User: What is the target? Here are the two sequences.

Target: MTKIFLANYEEIPENGIKKIDFGGRPSIIIKYKGRIFAYIDVCTHLGGPLNLDNDVLRCEWHDSTFDVITGKAKSGPAPKDSKLIRLPVIIEEGKIYYVYEE

Starting nanobody: DVQLVESGGGSVQAGGSLRLSCAASGKTFSIYVMGWFRQAPGKEREGVAAGSTSGRFTYYADSVKGRFTVSLDNAENTVYLQMNSLKPEDTALYYCAALGDDTIYATEPRFWDYWGQGTQVTVSS

Backbone model:
Amino acid sequence: MTKIFLANYEEIPENGIKKIDFGGRPSIIIKYKGRIFAYIDVCTHLGGPLNLDNDVLRCEWHDSTFDVITGKAKSGPAPKDSKLIRLPVIIEEGKIYYVYEE
Amino acid sequence: DVQLVESGGGSVQAGGSLRLSCAASGKTFSIYVMGWFRQAPGKEREGVAAGSTSGRFTYYADSVKGRFTVSLDNAENTVYLQMNSLKPEDTALYYCAALGDDTIYATEPRFWDYWGQGTQVTVSS
Repeated sequence: MTKIFLANYEEIPENGIKKIDFGGRPSIIIKYKGRIFAYIDVCTHLGGPLNLDNDVLRCEWHDSTFDVITGKAKSGPAPKDSKLIRLPVIIEEGKIYYVYEE
Repeated sequence: DVQLVESGGGSVQAGGSLRLSCAASGKTFSIYVMGWFRQAPGKEREGVAAGSTSGRFTYYADSVKGRFTVSLDNAENTVYLQMNSLKPEDTALYYCAALGDDTIYATEPRFWDYWGQGTQVTVSS
């Protein structure tokens, strides 16, 4: 298992979002009810960026929405069966890492 | 709605081995991560090892890497901890824990949803 540092847990406010560039791919880290969710920042409609709007992720281009916890499309022009790409992360000693098997 | 039951604790001399087991029952379909924490007297509970039920990811504390192996049997809803080359500093109450979340909170006990009652491991020199 390989780890790549993304952010400190404490730097992300509750109900907040942090935009990062991970390996040339725009990504987001969300803190929601104390828990961390990370996704590739690409809406399933036409690839627009996402922001946190209370309890949903909202695409800035055409207002598709996605469930924060599951990444599933909820409303708007994104395909209804579509799902954001979730980044696998681990929190270790207050640090958020992306994890992958080589 | 999920219950965790540990077994396999005991006493062993330094250099010995033990295998801990933890069986989950109840609404086990909601579990994405299972793992092990430990607490020695006078110390805070610390993460030991954890694995996702998908089998994609595992975590080991630095102090146990190369000596301990976590494994999951999804058919039995059971997590195991194989502990080899045991040292006196491994003496602790070992807790099984489970998460209803794919994110692994390796060193943060407060985020884990379900806990066992603990099984004692004692390693004598």

Model: The target is an archaeal Rieske protein, or one domain of it, from a family known for carrying a 2Fe-2S cluster. The structures and outcomes discussed here all come from a computational model, so they are plausible but unmeasured.

User: Where does the nanobody bind?

Model: The modelled site covers the target's strand residues R35 to F37 and V89 to E92, with loop residues such as R86, P88 and E93 alongside. The binder approaches with its CDR2 and CDR3 loops. Numbering runs sequentially along each chain, with no antibody scheme. Each candidate is compared with the baseline, the best design so far.

User: What does F57L+R110K do to the starting design?

Model: It is expected to enhance affinity, and it becomes the baseline. In CDR2, leucine rests on the target's P88 and V99, as phenylalanine does. In CDR3, R110 only grazes the target's Y9, and lysine finds no lasting contact. Binder A106 also stops packing on the target's I90. The contacts offer no clear reason for the gain, and this candidate alone cannot say which mutation is responsible.

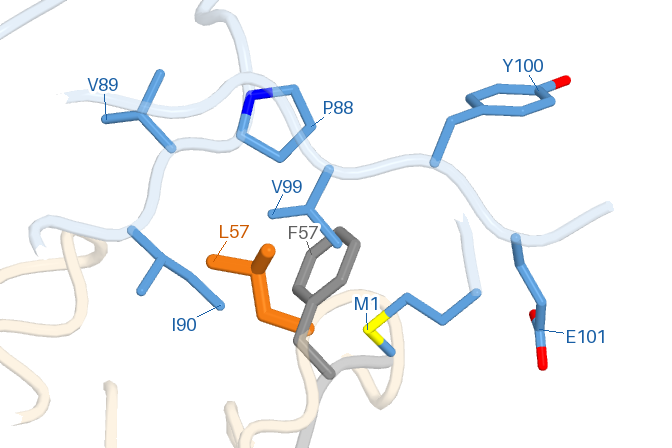
F57L near the target's P88 and V99, with the old side chain in gray, the new one in orange and target residues in blue. In every panel, a dashed line is a polar contact in that particular model; the text counts only contacts that most of the models share.

User: What about L57F on its own?

Model: Predicted binding is weaker, so leucine stays. Phenylalanine meets the same target residues, P88 and V99, and binder A106 regains its packing on the target's I90. Since only position 57 changes, the preference for leucine belongs to that position. The ring may be a little bulky for this hydrophobic patch.

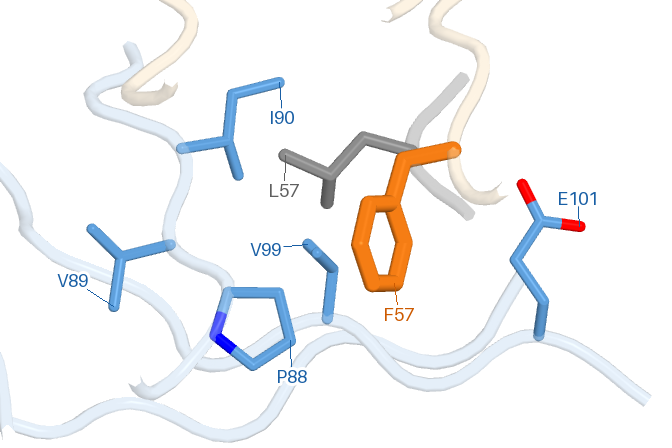
L57F beside the target's P88, I90 and V99.

User: How does I104T+D113S fare?

Model: This pair is expected to reduce affinity sharply, and the model cannot place the binder reliably. In the baseline, CDR3's I104 packs on the target's I90 and forms backbone hydrogen bonds with V89 and I91, while binder D113 makes a salt bridge to the target's R35. Threonine offers less hydrophobic surface and serine has no charge, so either mutation could be at fault.

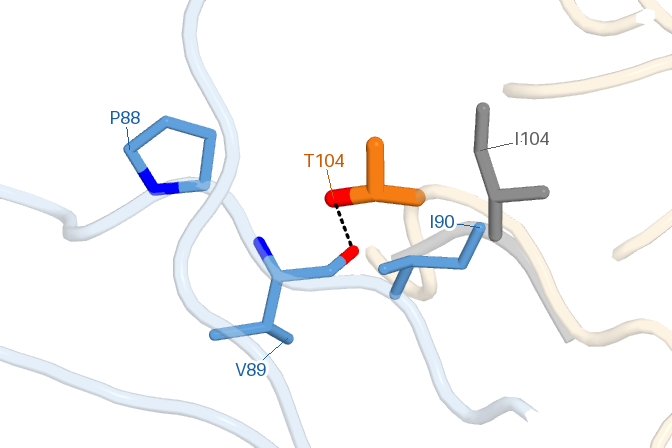
I104T next to the target's P88, V89 and I90.

User: And D101E?

Model: The prediction is weaker binding. Binder D101, in CDR3, forms salt bridges with the target's R35 and R86. Glutamate packs against R35 and keeps that salt bridge, but loses R86. The charge is the same, so the extra methylene probably moves the carboxylate out of position for R86.

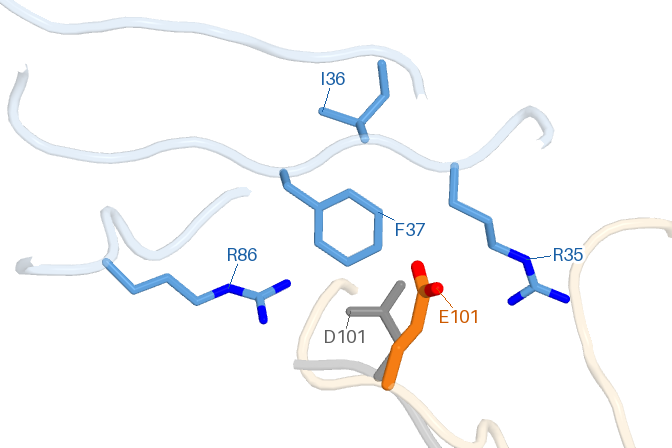
D101E with the target's R35, F37 and R86.

User: What happens with K110R?

Model: Predicted affinity is essentially unchanged, and the baseline keeps lysine. Arginine brushes the target's Y9, where lysine has no stable partner. Either positive residue seems acceptable at this edge of the interface, which suggests that F57L accounts for the earlier gain.

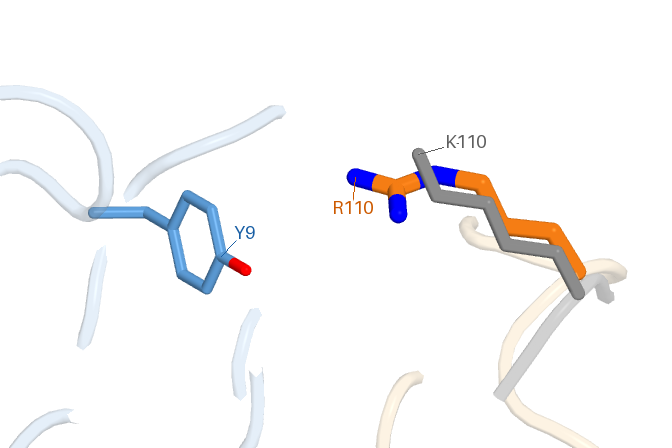
K110R near the target's Y9.

User: What does D102E do?

Model: Predicted binding is stronger, and E102 joins L57 and K110 in the baseline. Both acids at this CDR3 position make only glancing contact with the target's R86 and V89, so the contacts do not explain the gain. Binder D101 even loses its salt bridge to the target's R35, though it keeps the one to R86.

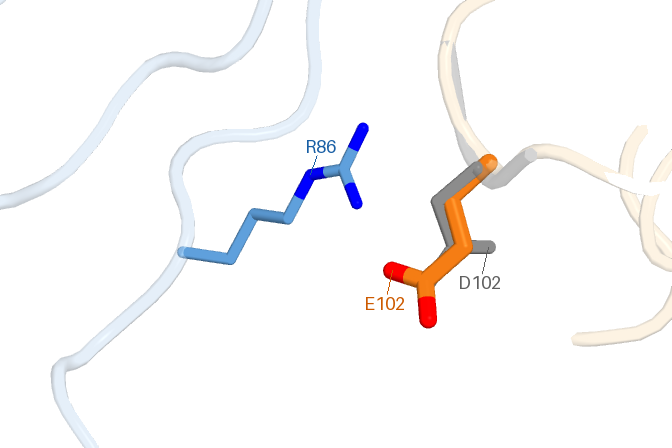
D102E beside the target's R86.

User: How about T103Y?

Model: It is expected to reduce affinity greatly. In CDR3, T103 hydrogen-bonds to the target's R86 and to the backbone of I36, and packs on V89. Tyrosine gives up those hydrogen bonds, lying against R86 and P88 and pairing its backbone with V89 instead. Binder I104 loses its own backbone bond to V89, and binder Y105 comes off the target's R35. The large ring probably cannot fit where threonine does and shifts the loop.

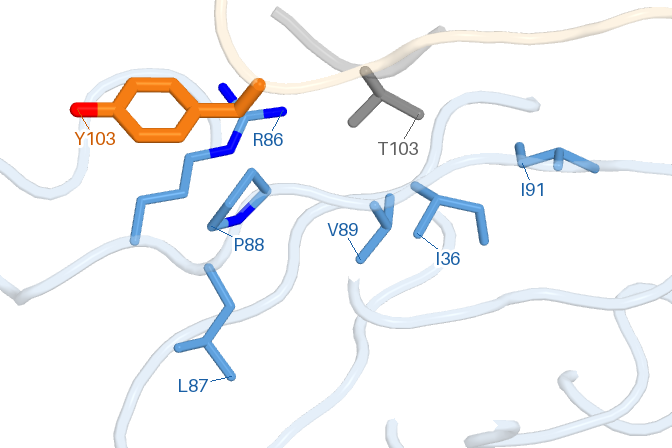
T103Y among the target's I36, R86, P88 and V89.

User: What is the prediction for I104F+A106V?

Model: Binding is predicted to be much weaker, although most contacts survive. Binder F104 keeps the backbone bonds to the target's V89 and I91 and still packs on I90. Binder V106 keeps its backbone bond to I91 and adds packing on I90 and E92. Elsewhere, binder D101 regains the target's R35, while binder Y59 loses its packing on E92. Extra bulk may crowd this closely paired stretch, but neither the contacts nor the paired mutations reveal a single cause.

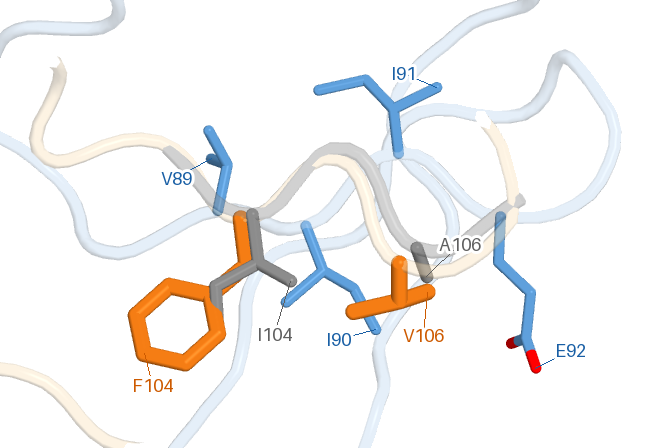
I104F+A106V along the target's V89, I90, I91 and E92.

User: And Y59F?

Model: Predicted binding stays about level, so tyrosine remains. Both rings at this CDR2 position lie against the target's E92. The hydroxyl appears to add little.

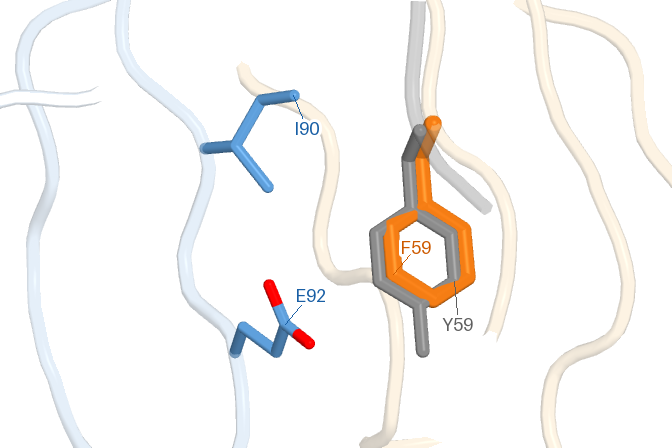
Y59F near the target's I90 and E92.

User: What does Y105S do?

Model: Predicted binding is far weaker, with no dependable model of the complex. CDR3's Y105 packs against the target's R35 and I91 and hydrogen-bonds to the backbone of I36. Serine also has a hydroxyl, but it probably cannot reach that backbone, and it has no ring to fill the space.

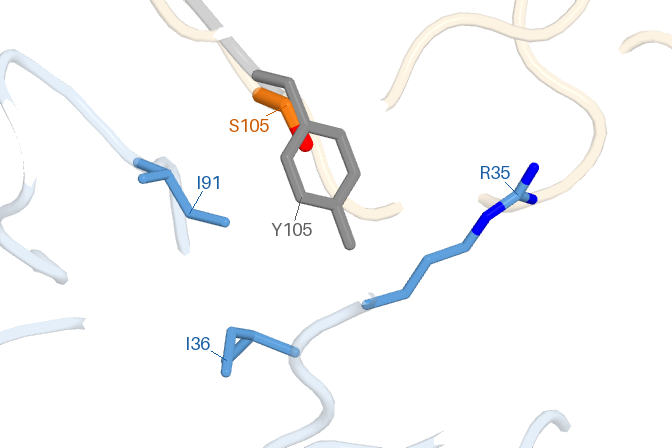
Y105S with the target's R35, I36 and I91.

User: How does D101Y fare?

Model: This mutation is expected to reduce affinity severely. Tyrosine trades the salt bridge to the target's R86 for packing on the target's F37 and I69, and binder T103 loses its hydrogen bond to the I36 backbone. The new hydrophobic contact seems a poor substitute for the charge pair.

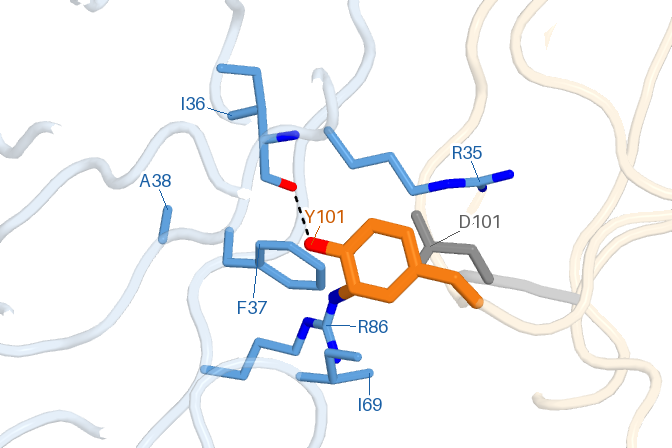
D101Y among the target's R35, F37, I69 and R86.

User: What about D101G?

Model: Here too, predicted binding is much weaker. Glycine makes no persistent contact with the target. The neighbouring binder residue E102 now packs on the target's R86 and forms a salt bridge with it, yet this does not compensate. Glutamate, tyrosine and glycine at 101 all lose R86, which suggests that aspartate's charge and short reach both matter.

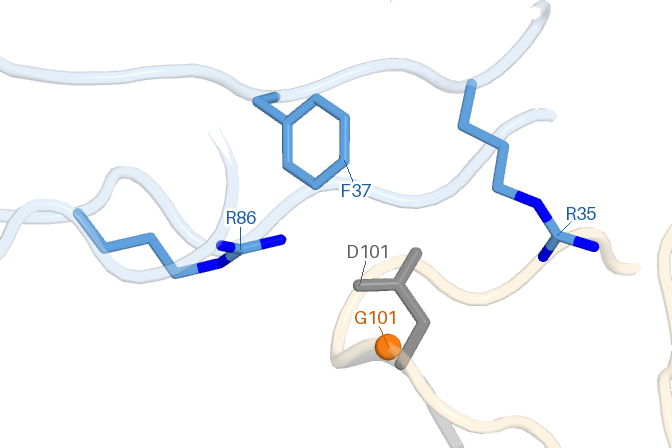
D101G near the target's R35, F37 and R86.

User: What happens with L57A?

Model: It is expected to enhance affinity, so the baseline now carries A57, E102 and K110. Leucine packs on the target's P88, I90 and V99, whereas alanine only skims M1, P88 and V99. Meanwhile binder R56 gains a hydrogen bond to the backbone of the target's R86. A smaller side chain may let CDR2 settle closer, which fits the predicted order of alanine, then leucine, then phenylalanine.

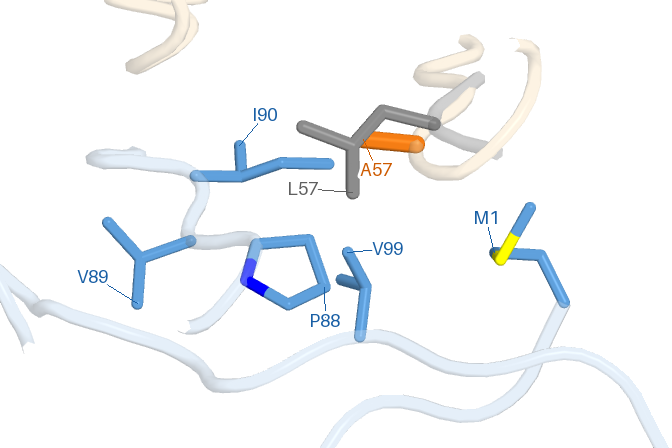
L57A beside the target's M1, P88, I90 and V99.

User: And R56S+A106G?

Model: Together they give much weaker predicted binding. In CDR2, serine still touches the target's P88 but lacks arginine's hydrogen bond to the R86 backbone. In CDR3, glycine keeps the backbone bond to the target's I91, though it may make the loop more flexible. Binder D62 also ends up near the target's E92, bringing like charges together. The loss cannot be assigned to either mutation alone.

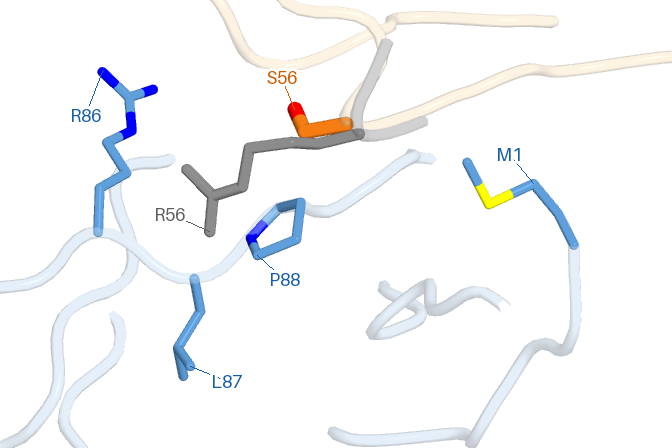
R56S near the target's R86, L87 and P88.

User: What does R56K+I104E do?

Model: The pair is expected to reduce affinity drastically, and no convincing bound arrangement emerges. Lysine keeps the charge of binder R56 but may not reproduce its bond to the target's R86 backbone or its packing on P88. Glutamate at 104 would put a charge where isoleucine rests on the target's hydrophobic I90. That looks costly, but the effects are not separated.

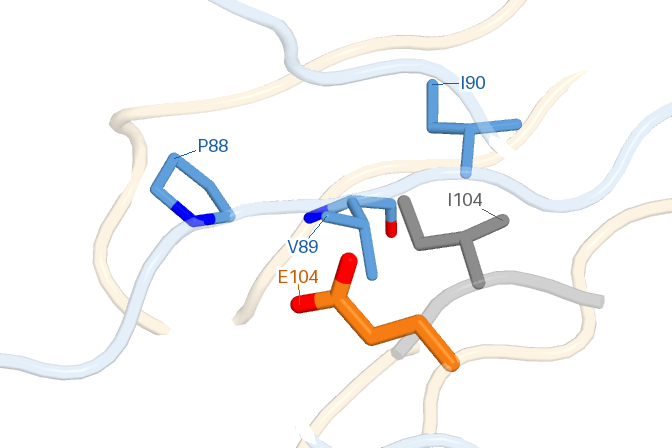
I104E laid onto the baseline's pose, with the target's P88, V89 and I90.

User: How about Y105E?

Model: Predicted binding is far weaker, and the binder's placement is uncertain. Glutamate might in principle pair with the target's R35, but it lacks the ring that packs on R35 and I91 and the hydroxyl suited to bonding with the I36 backbone. As with serine, losing tyrosine's shape and reach is the likely problem.

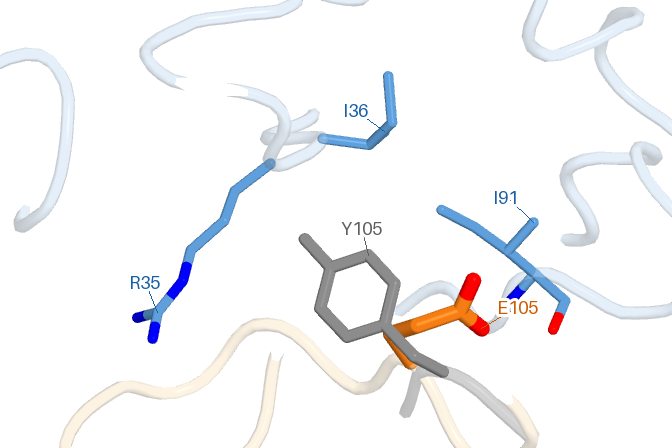
Y105E with the target's R35, I36 and I91.

User: Which design is best overall?

Model: The one carrying F57A+D102E+R110K relative to the start. Its predicted binding is much stronger than the starting nanobody's, and its interface is modelled with confidence.

Final nanobody: DVQLVESGGGSVQAGGSLRLSCAASGKTFSIYVMGWFRQAPGKEREGVAAGSTSGRATYYADSVKGRFTVSLDNAENTVYLQMNSLKPEDTALYYCAALGDETIYATEPKFWDYWGQGTQVTVSS

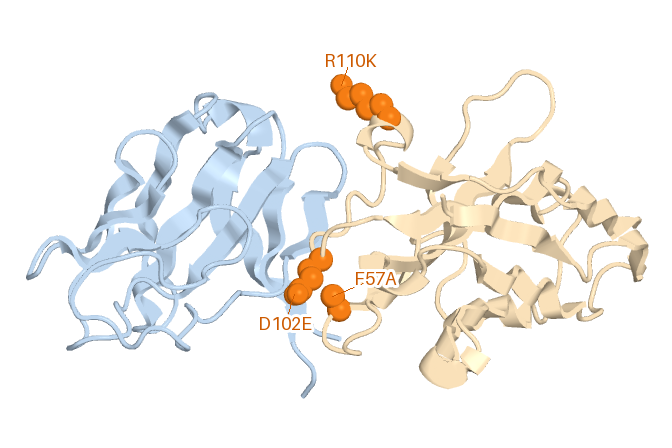
The whole final complex, with the target in pale blue, the binder in pale orange and the side chains that differ from the start as orange spheres.

User: So what does this target want from a binder?

Model: The predictions favor a CDR3 that pairs its backbone with the target's V89 and I91, through binder positions 104 and 106. The clearest side-chain preferences are aspartate at 101 for the target's R86, a small hydrogen-bonding threonine at 103 for I36 and R86, and tyrosine at 105 against R35 and I91. Glutamate is favored over aspartate at 102, for unclear reasons, and alanine over larger hydrophobic residues at 57.

Binder I104 on the target's I90, A106 beside I91, D113 paired with R35 and R56 bonded to the R86 backbone look worth keeping, though their mutations appear only in pairs. Position 59 accepts tyrosine or phenylalanine, and 110 accepts lysine or arginine. The predictions argue against lengthening or removing the acid at 101, putting a large ring at 103, or replacing the tyrosine at 105 with a smaller polar or acidic residue. Added packing is no guarantee of stronger predicted binding here.